The binder, a nanobody, covers a surface built from one helical stretch and one loop of its target, a PIN domain nuclease from a toxin-antitoxin system. The helical stretch offers greasy Ile14, Val15 and Pro17 beside acidic Asp16 and Asp18. The loop runs from Gly52 to Asp60, with Lys57 and Phe59 prominent, and Asp63 and Phe67 lie just beyond it.

Target sequence: MNILLDTHILIWSIVDPDQIPKPILNKIEDSGNKVYVSYITLWEIALKQSIGKLDLKGFDIKDLPDFCIQQGFEFISLESSDSLGISNLPSKENHRDPFDRMLIVQAKNRDYFFASVDEKMDQYRADGLKLLNS

Starting binder sequence: QVQLQESGGGLVQAGGSLRLSCAAAGRTDDIVISGWFRQAPGKEREFVGTMLYSIRKTYYADSVKGRFIISRDNAKNTVYLQMNSLKPEDTAVYYCAALERMVDDLDDWSYWGQGTQVTVSS

This is the structural model for those sequences.
């Protein structure tokens, strides 16, 4: 299967993979699956660190690309259909994070499974989002 | 609960070396990151370096890169800071810190040591 990671799953894979629920971790580590990381996630990490909203405990974000390659993760870039597709993603009153919403659109556009532990993601199933391990 | 205790501080001449130890006691199995910080008088506490256990990588502040080396002895539950080519500006109280697995958002370090004084004379 093709799996897109949310930002928290990527951060946990660096800091403590055991924080990732075993069903998700097993899918990520299965060599039969393709695991993707969006450049939107790299942008989110860099932005939040620069404004003091994310502390990676000394991890150098310049190492993110090499870390992802070493894990066998592949990158996806932003296409115009991704950027414009957010206009068709219904608003959710309890979920407004623009980074998460962009990742949801990217997963939908590519028919990827989305790896996340955020329970708010379940509401996007009605919009065609495929969630990992459910 | 984890308790951290630094040792190995002291007076050393510029250009000299010193090795600090951070001994961890208690339930240490869930420690996933170790860090070193320092605070000079009248200054804010600053990052020195970190060891991320899962990826086996160390990271350092620019001011100490190439001079300081973090290592770990799992059998002794001890993390070391090897400080080489010491300069007077390295004079500070050095603190070790540990991050426990159960921290959801990486906002704070879970445990801190009491500190050990390092003084580098010219």
């Amino acid at each position: 299967m093709n799996i897109l990671l949310d930002t928290h799953i990527l951060i946990w894979s660096i800091v403590d993979p055991d924080q990732i629920p075993k069903p998700i971790l097993n899918k990520i580590e299965d060599s039969g699956n393709k695991v993707y990381v969006s450049y939107i996630t790299l942008w989110e990490i860099a932005l939040k660190q620069s404004i003091g909203k994310l502390d990676l405990k000394g991890f150098d974000i310049k190492d993110l690309p090499d870390f992802c390659i070493q894990q066998g993760f592949e990158f996806i870039s932003l296409e115009s259909s991704d950027s414009l597709g957010i206009s068709n993603l219904p608003s959710k009153e309890n979920h407004r994070d623009p980074f998460d919403r962009m990742l949801i659109v990217q997963a939908k556009n590519r028919d990827y499974f989305f790896a996340s532990v955020d329970e708010k993601m379940d509401q996007y199933r009605a919009d065609g989002l495929k969630l990992l391990n459910s | 609960q984890v308790q951290l205790q630094e040792s190995g501080g002291g007076l050393v001449q510029a250009g000299g070396s010193l090795r600090l130890s951070c001994a961890a006691a208690g339930r240490t199995d869930d420690i996933v990151i170790s860090g070193w910080f320092r605070q000079a008088p009248g200054k804010e506490r600053e990052f020195v370096g970190t060891m991320l256990y899962s990826i086996r990588k160390t990271y350092y502040a620019d001011s100490v890169k190439g001079r300081f080396i973090i290592s770990r002895d799992n059998a002794k539950n001890t993390v070391y800071l090897q400080m080489n080519s010491l300069k007077p500006e390295d004079t500070a109280v050095y603190y070790c810190a540990a991050l426990e697995r159960m921290v959801d958002d990486l906002d704070d370090w879970s445990y801190w040591g009491q500190g050990t004084q390092v003084t580098v004379s010219s």

Residues are numbered sequentially along each chain, not by an antibody scheme. The structures are computed models, and the binding outcomes, however plausible, are likewise predictions and not measurements.

In the starting model, the binder's second loop (CDR2) places Leu52 and Ile55 on greasy target residues, while its Tyr59 reaches Asp63. In the third loop (CDR3), Arg101 pairs with target Asp16 and Asp18, and Leu99 and Trp109 rest on target Lys57. This design is the first baseline; each round changes the current baseline, which moves only when a variant is predicted to be better.

Round 1. Would ordering phenylalanine in place of Ser54 (CDR2), together with glutamate in place of Asp107 (CDR3), give me a better binder than I have now?

Result: No, an equivalent binder is predicted, so the baseline stays. Ser54's side chain hydrogen-bonds to the target backbone at Ile14 and Val15 and touches Pro17. Phe54 gives up those bonds and lies against Asp16 and Pro17. Glu107 gains a hydrogen bond from its own backbone to target Lys57. Perhaps the added contacts offset the lost ones.

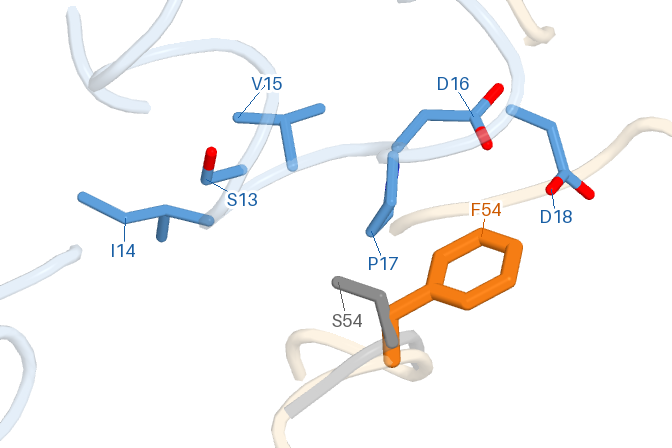
Close-up of phenylalanine in place of Ser54, with the old side chain gray, the new one orange and target residues, including Ile14, Val15, Asp16 and Pro17, blue. Each close-up shows one of several predicted models, with close polar atoms joined by dashes; only those that persist from model to model count as bonds in the text.

Round 2. If the binder carried alanine in place of Ser54, would its binding to the target get stronger?

Result: Yes, it is predicted to get stronger, and Ala54 joins the baseline. Ser54's hydrogen bonds to the backbone of target Ile14 and Val15 disappear, but contact with Pro17 remains. This mutation is alone, so the gain belongs to it. A likely reason is that a small, nonpolar side chain suits the greasy proline without a polar group to satisfy.

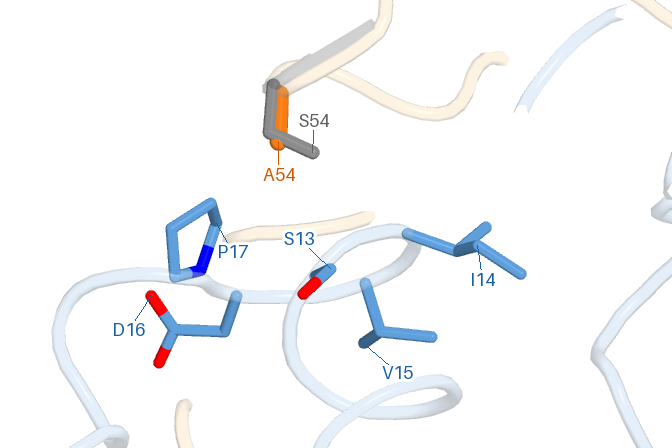
Close-up of alanine in place of Ser54, with target residues Ile14, Val15 and Pro17 among those drawn.

Round 3. I'm planning to introduce tryptophan in place of Tyr59 (CDR2) and tyrosine in place of Leu106 (CDR3). What happens to binding?

Result: Binding decreases, by a large predicted margin, and the baseline stays. Before the change, Tyr59 touches target Gly58, Phe59, Asp60 and Asp63 and hydrogen-bonds to Asp63, while Leu106 sits on Val15 and Leu56. The variant's model is too uncertain to show what replaces these contacts, so the loss can't be assigned to either mutation.

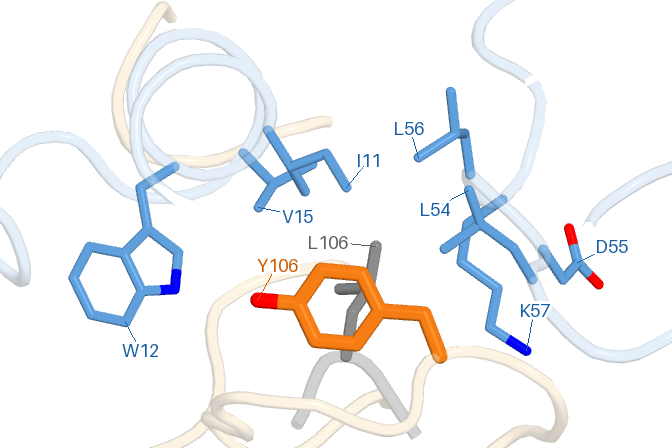
Close-up of tyrosine in place of Leu106, with target residues Val15, Leu54, Asp55 and Leu56 among those drawn.

Round 4. What's the effect of leucine in place of Tyr59, plus asparagine in place of Arg101 (CDR3), on binding to the target?

Result: Negative, and strongly so by prediction; neither mutation is kept. Tyr59 supplies the hydrogen bond to target Asp63, and Arg101 forms salt bridges with Asp16 and Asp18. Leucine can't form that hydrogen bond and asparagine carries no charge, which may matter. Still, the variant's placement on the target is unreliable, and the two effects can't be separated.

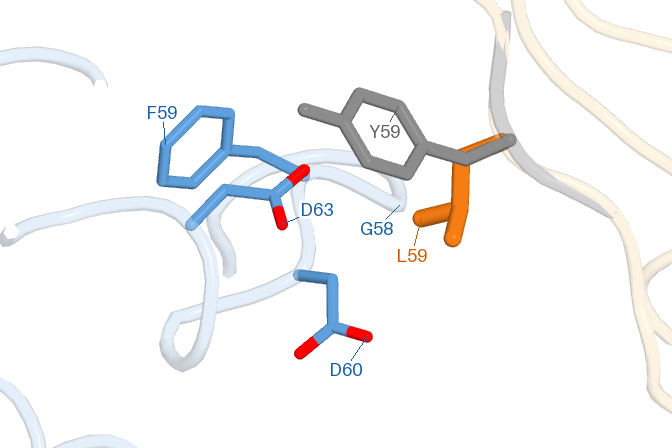
Close-up of leucine in place of Tyr59, the variant laid onto the earlier design's pose, with target residues Gly58, Phe59, Asp60 and Asp63.

Round 5. For binding to the target, is the variant with histidine in place of Arg101 and phenylalanine in place of Leu106 an upgrade or a downgrade?

Result: An upgrade, by prediction, and both mutations enter the baseline. His101 replaces Arg101's salt bridges with hydrogen bonds to target Asp16 and Gln19. Phe106 leaves Val15 and Leu56 for Gly52, Leu54 and Asp55. Nearby, Met102 now touches Val15, and its backbone hydrogen-bonds to Trp12 and Asp16 instead of Gln19. The better fit around Met102 may contribute, but the pair shares the credit.

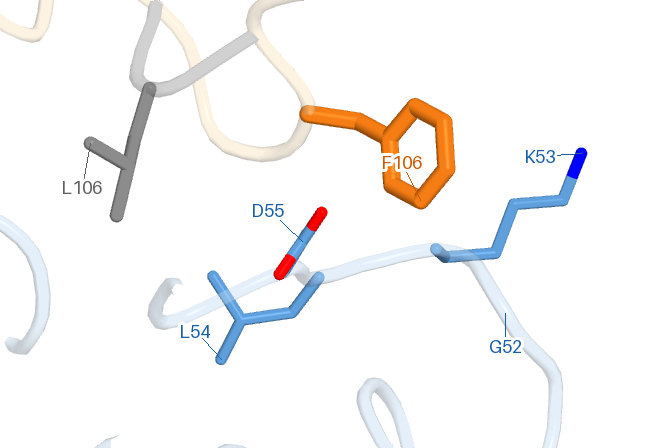
Close-up of phenylalanine in place of Leu106, the old binder laid onto the new pose, with target residues Gly52, Lys53, Leu54 and Asp55.

Round 6. Weaker or stronger: the binder with arginine in place of His101 and valine in place of Met102 (CDR3)?

Result: Weaker, by prediction, so His101 and Met102 stay. Arg101 regains its salt bridges with target Asp16 and Asp18. Met102's contacts with Ile11 and Val15 vanish, however, and Val102 keeps only a backbone hydrogen bond, now to Gln19. Valine's shorter side chain may fill this greasy spot less well, though the arginine could share the blame.

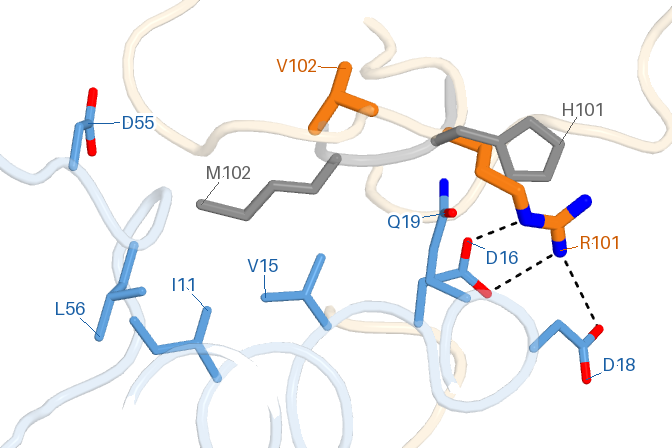
Close-up of valine in place of Met102 and arginine in place of His101, with target residues Ile11, Val15, Asp16, Asp18 and Gln19 among those drawn.

Round 7. Would ordering isoleucine in place of Leu52 (CDR2) and tyrosine in place of Asp105 (CDR3) give me a better binder than I have now?

Result: No, an equivalent binder is predicted, and the baseline is unchanged. Ile52 keeps Leu52's contact with target Phe59 and adds Val15. Asp105 gives up its salt bridge with Lys48 and hydrogen bond to His8; Tyr105 instead spreads over Thr7, His8, Ile11, Lys48 and Leu54. Broader aromatic contact may compensate for the lost charge pairing.

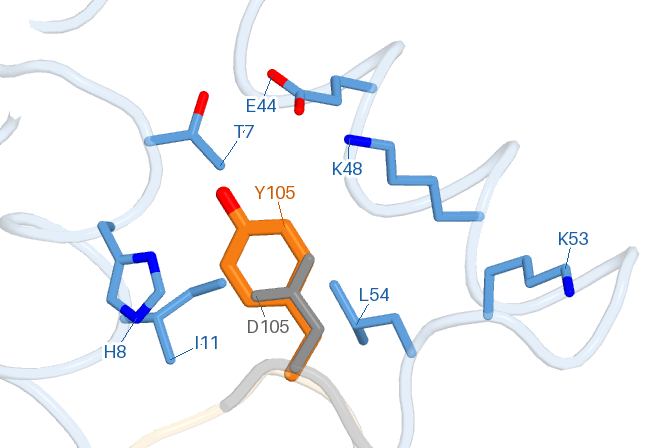
Close-up of tyrosine in place of Asp105, with target residues Thr7, His8, Ile11, Lys48 and Leu54 among those drawn.

Round 8. If the binder carried aspartate in place of Met102, would its binding to the target get stronger?

Result: No, it is predicted to weaken instead, and Met102 stays. Met102 touches target Ile11 and Val15, and its backbone hydrogen-bonds to Trp12 and Asp16. Asp102 has only slight contact with Asp16 and Gln19. With no second mutation, the loss is its own: a negative charge is a poor substitute for a greasy side chain, and probably unwelcome near acidic Asp16.

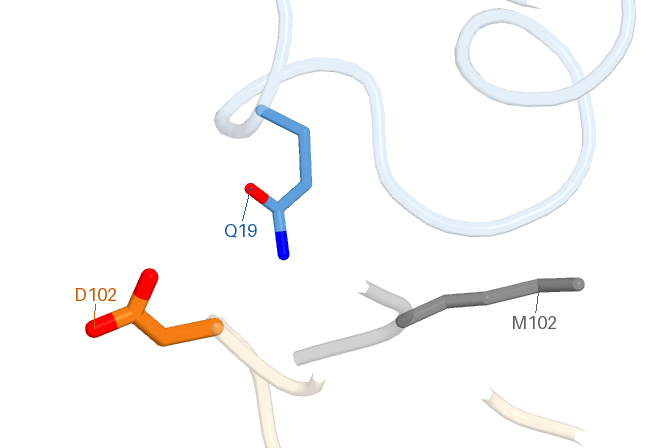
Close-up of aspartate in place of Met102, the old binder laid onto the new pose, with target residue Gln19.

Round 9. I'm planning to introduce alanine in place of Thr50 (CDR2) and leucine in place of Ala54. What happens to binding?

Result: Binding decreases, with a large predicted loss, and neither mutation is carried forward. Thr50's side chain hydrogen-bonds to the backbone of target Lys57; Ala50 can't, and hardly meets that residue. Leu54 keeps Pro17 and adds Ile14, so it gains contact on paper. The missing hydrogen bond is a plausible cause, but crowding by the larger Leu54 can't be excluded.

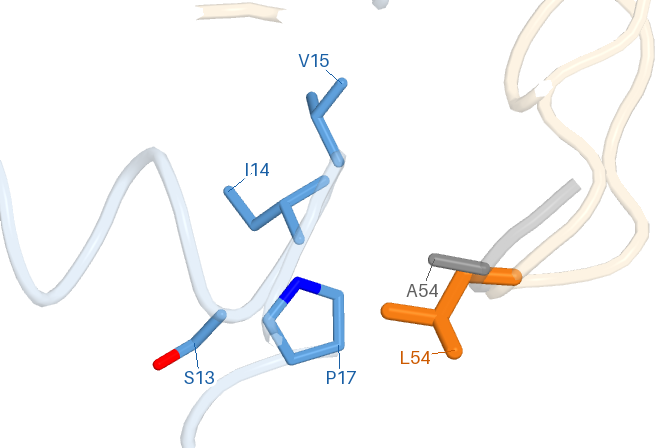
Close-up of leucine in place of Ala54, with target residues Ser13, Ile14, Val15 and Pro17.

Round 10. What's the effect of tyrosine in place of Leu99 (CDR3), plus leucine in place of His101, on binding to the target?

Result: Negative, with a large predicted drop; the baseline holds. Tyr99 keeps Leu99's contact with target Lys57 and adds a side-chain hydrogen bond to the backbone of Val15. Leu101 touches Asp16 but loses His101's hydrogen bonds to Asp16 and Gln19, as a nonpolar side chain must. The whole binder also shifts, and Val32 and Ile33 in its first loop (CDR1) lose their contacts, so the cause remains shared.

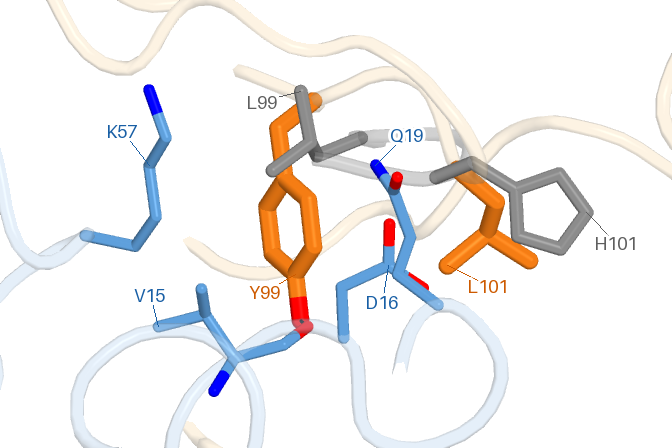
Close-up of tyrosine in place of Leu99 and leucine in place of His101, with target residues Val15, Asp16, Gln19 and Lys57.

Round 11. For binding to the target, is the variant with valine in place of Ile55 (CDR2) and tyrosine in place of Leu99 an upgrade or a downgrade?

Result: A downgrade, and a large one by prediction, so Ile55 and Leu99 remain. Ile55 fills a greasy area formed by target Ile14, Phe59 and Phe67, while Leu99 lies on Lys57. Valine is smaller and may fill that area less fully. The variant's own contacts can't be read with confidence, and Tyr99 may be equally responsible.

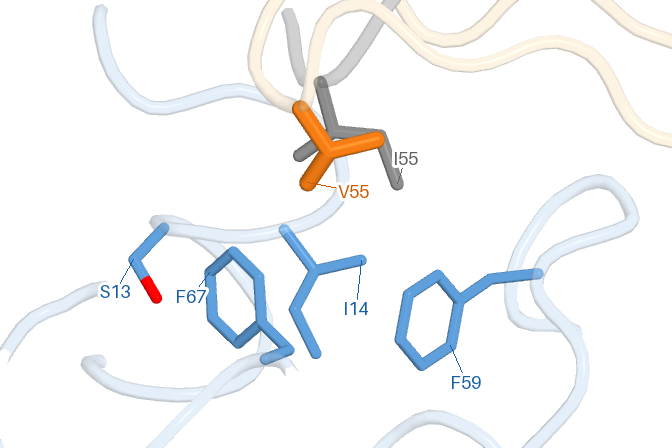
Close-up of valine in place of Ile55, with target residues Ser13, Ile14, Phe59 and Phe67.

Round 12. Weaker or stronger: the binder with phenylalanine in place of Tyr59 and arginine in place of His101?

Result: Weaker, by a wide predicted margin, and both mutations are dropped. Phe59 keeps the contacts with target Gly58, Phe59 and Asp60 but lacks the hydroxyl that lets Tyr59 hydrogen-bond to Asp63. That loss is a reasonable suspect. Arg101 recovers its salt bridges, yet Met102 loses its contact with Val15 and its backbone bonds to Trp12 and Asp16, so the blame stays divided.

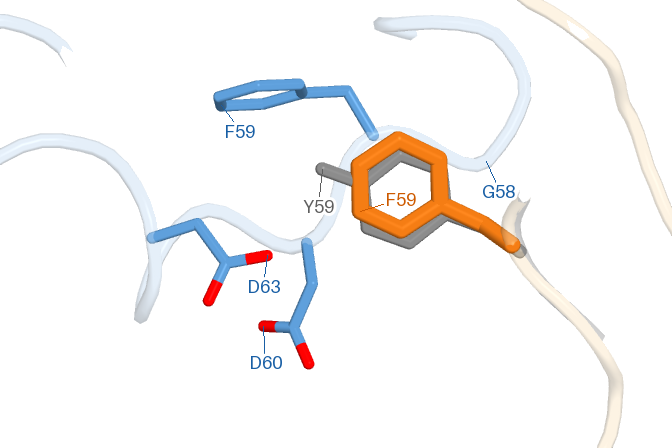
Close-up of phenylalanine in place of Tyr59, with target residues Gly58, Phe59, Asp60 and Asp63.

Round 13. Would ordering phenylalanine in place of Leu52 and leucine in place of Phe106 give me a better binder than I have now?

Result: Yes, a better binder is predicted, and both mutations join the baseline. Leu52 touches only target Phe59; Phe52 also reaches Ile14, Val15 and Lys57. Leu106 exchanges Phe106's contacts with Gly52, Leu54 and Asp55 for Lys53 and Leu54. The larger aromatic side chain at 52 probably helps by covering more greasy surface, though the pair was never split.

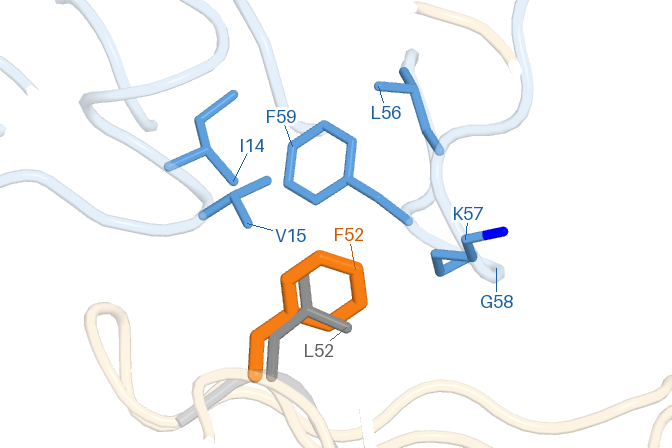
Close-up of phenylalanine in place of Leu52, with target residues Ile14, Val15, Lys57 and Phe59 among those drawn.

Round 14. If the binder carried asparagine in place of Tyr59 and tyrosine in place of Leu99, would its binding to the target get stronger?

Result: No, it is predicted to weaken greatly instead, and the baseline stays. Asn59 hydrogen-bonds to the backbone of target Gly58 but loses Tyr59's contacts with Phe59, Asp60 and Asp63. Tyr99 keeps Lys57 and adds Val15. The binder's own Lys57 forms a new salt bridge with target Asp63, evidently without rescuing the design. Asparagine's lack of an aromatic ring may explain part of the loss.

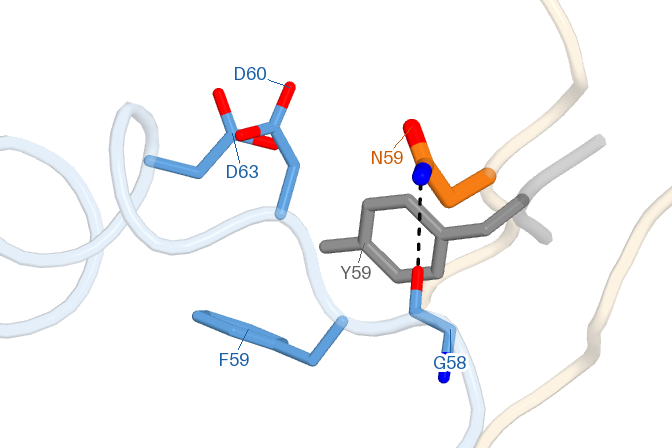
Close-up of asparagine in place of Tyr59, with target residues Gly58, Phe59, Asp60 and Asp63.

Round 15. I'm planning to introduce methionine in place of Ala54 and methionine in place of Ile55. What happens to binding?

Result: Binding decreases, by prediction, and Ala54 and Ile55 stay. Met54 still touches target Pro17, and Met55 still meets Ile14, Phe59 and Phe67, so the direct contacts don't explain the loss. Some neighbors do slip: Phe52 loses Ile14, Tyr59 loses its packing against Asp63, and Met102 loses Ile11. Poorer accommodation of the longer side chains is possible.

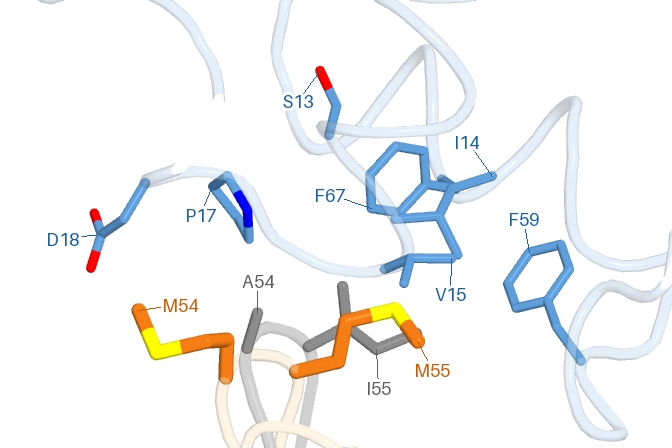
Close-up of methionine in place of Ile55 and Ala54, with target residues Ile14, Pro17, Phe59 and Phe67 among those drawn.

Round 16. What's the effect of aspartate in place of Phe52, plus glycine in place of Asp108 (CDR3), on binding to the target?

Result: Negative, and strongly so by prediction; neither mutation is kept. Phe52 covers target Ile14, Val15, Lys57 and Phe59, whereas Asp108 has only marginal contact with Lys57. A charged aspartate is a poor match for the mostly greasy patch under position 52. The variant's pose is uncertain, however, so its new contacts can't confirm this.

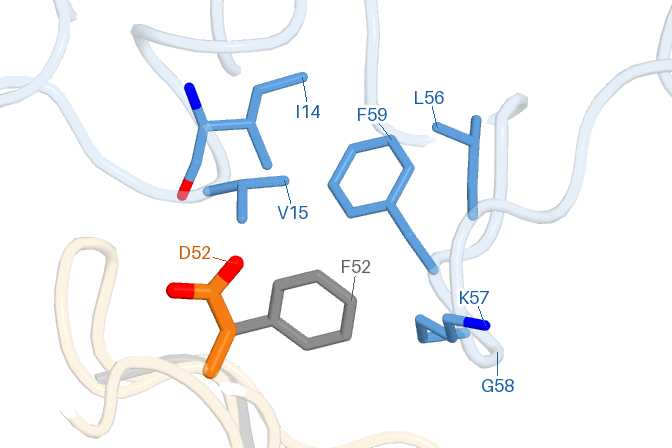
Close-up of aspartate in place of Phe52, the variant laid onto the earlier design's pose, with target residues Ile14, Val15, Lys57 and Phe59 among those drawn.

The best design overall is therefore the baseline set in round 13. It differs from the start by phenylalanine in place of Leu52, alanine in place of Ser54 and histidine in place of Arg101; position 106 is leucine again. Its predicted binding is far better than the starting design's.

Final binder sequence: QVQLQESGGGLVQAGGSLRLSCAAAGRTDDIVISGWFRQAPGKEREFVGTMFYAIRKTYYADSVKGRFIISRDNAKNTVYLQMNSLKPEDTAVYYCAALEHMVDDLDDWSYWGQGTQVTVSS

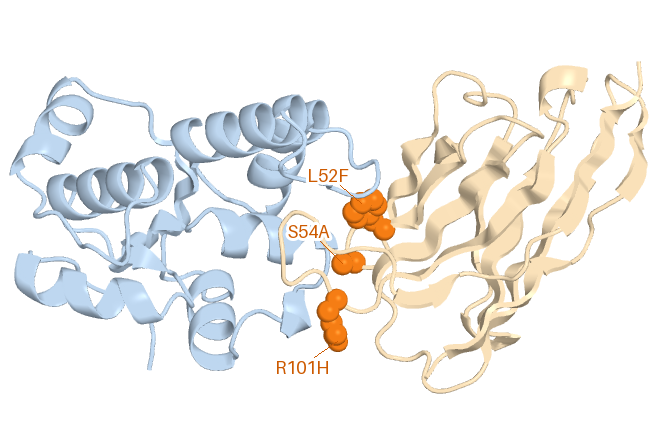
The whole final complex, target pale blue and binder pale orange, with the side chains that differ from the start as orange spheres.

What does this target want from a binder? The predictions favor a greasy center in CDR2: a broad aromatic at 52 over target Ile14, Val15 and Phe59, and isoleucine at 55 against Ile14, Phe59 and Phe67. Position 54, beside Pro17, favors small alanine; the larger side chains tried there never improved on the baseline, though each came with a partner. Tyrosine at 59 looks valuable for combining ring contacts with a hydrogen bond to Asp63. All four replacements coincide with large predicted losses, but always alongside another mutation.

In CDR3, methionine at 102 suits Ile11 and Val15, and the aspartate trial, made alone, argues against a negative charge there. Histidine at 101 appears in the better designs, and both returns to arginine accompany losses, so salt bridges with Asp16 and Asp18 are no guarantee of better predicted binding. Leucine at 99, over Lys57, is best left alone: tyrosine there fares badly in three different pairings. Position 106 accepts leucine or phenylalanine depending on its surroundings, and threonine at 50 is worth keeping for its hydrogen bond to the Lys57 backbone, though that evidence also comes from a pair. Above all, the predictions advise against trading greasy contacts for charge, or assuming that a larger side chain or an extra contact means a better binder.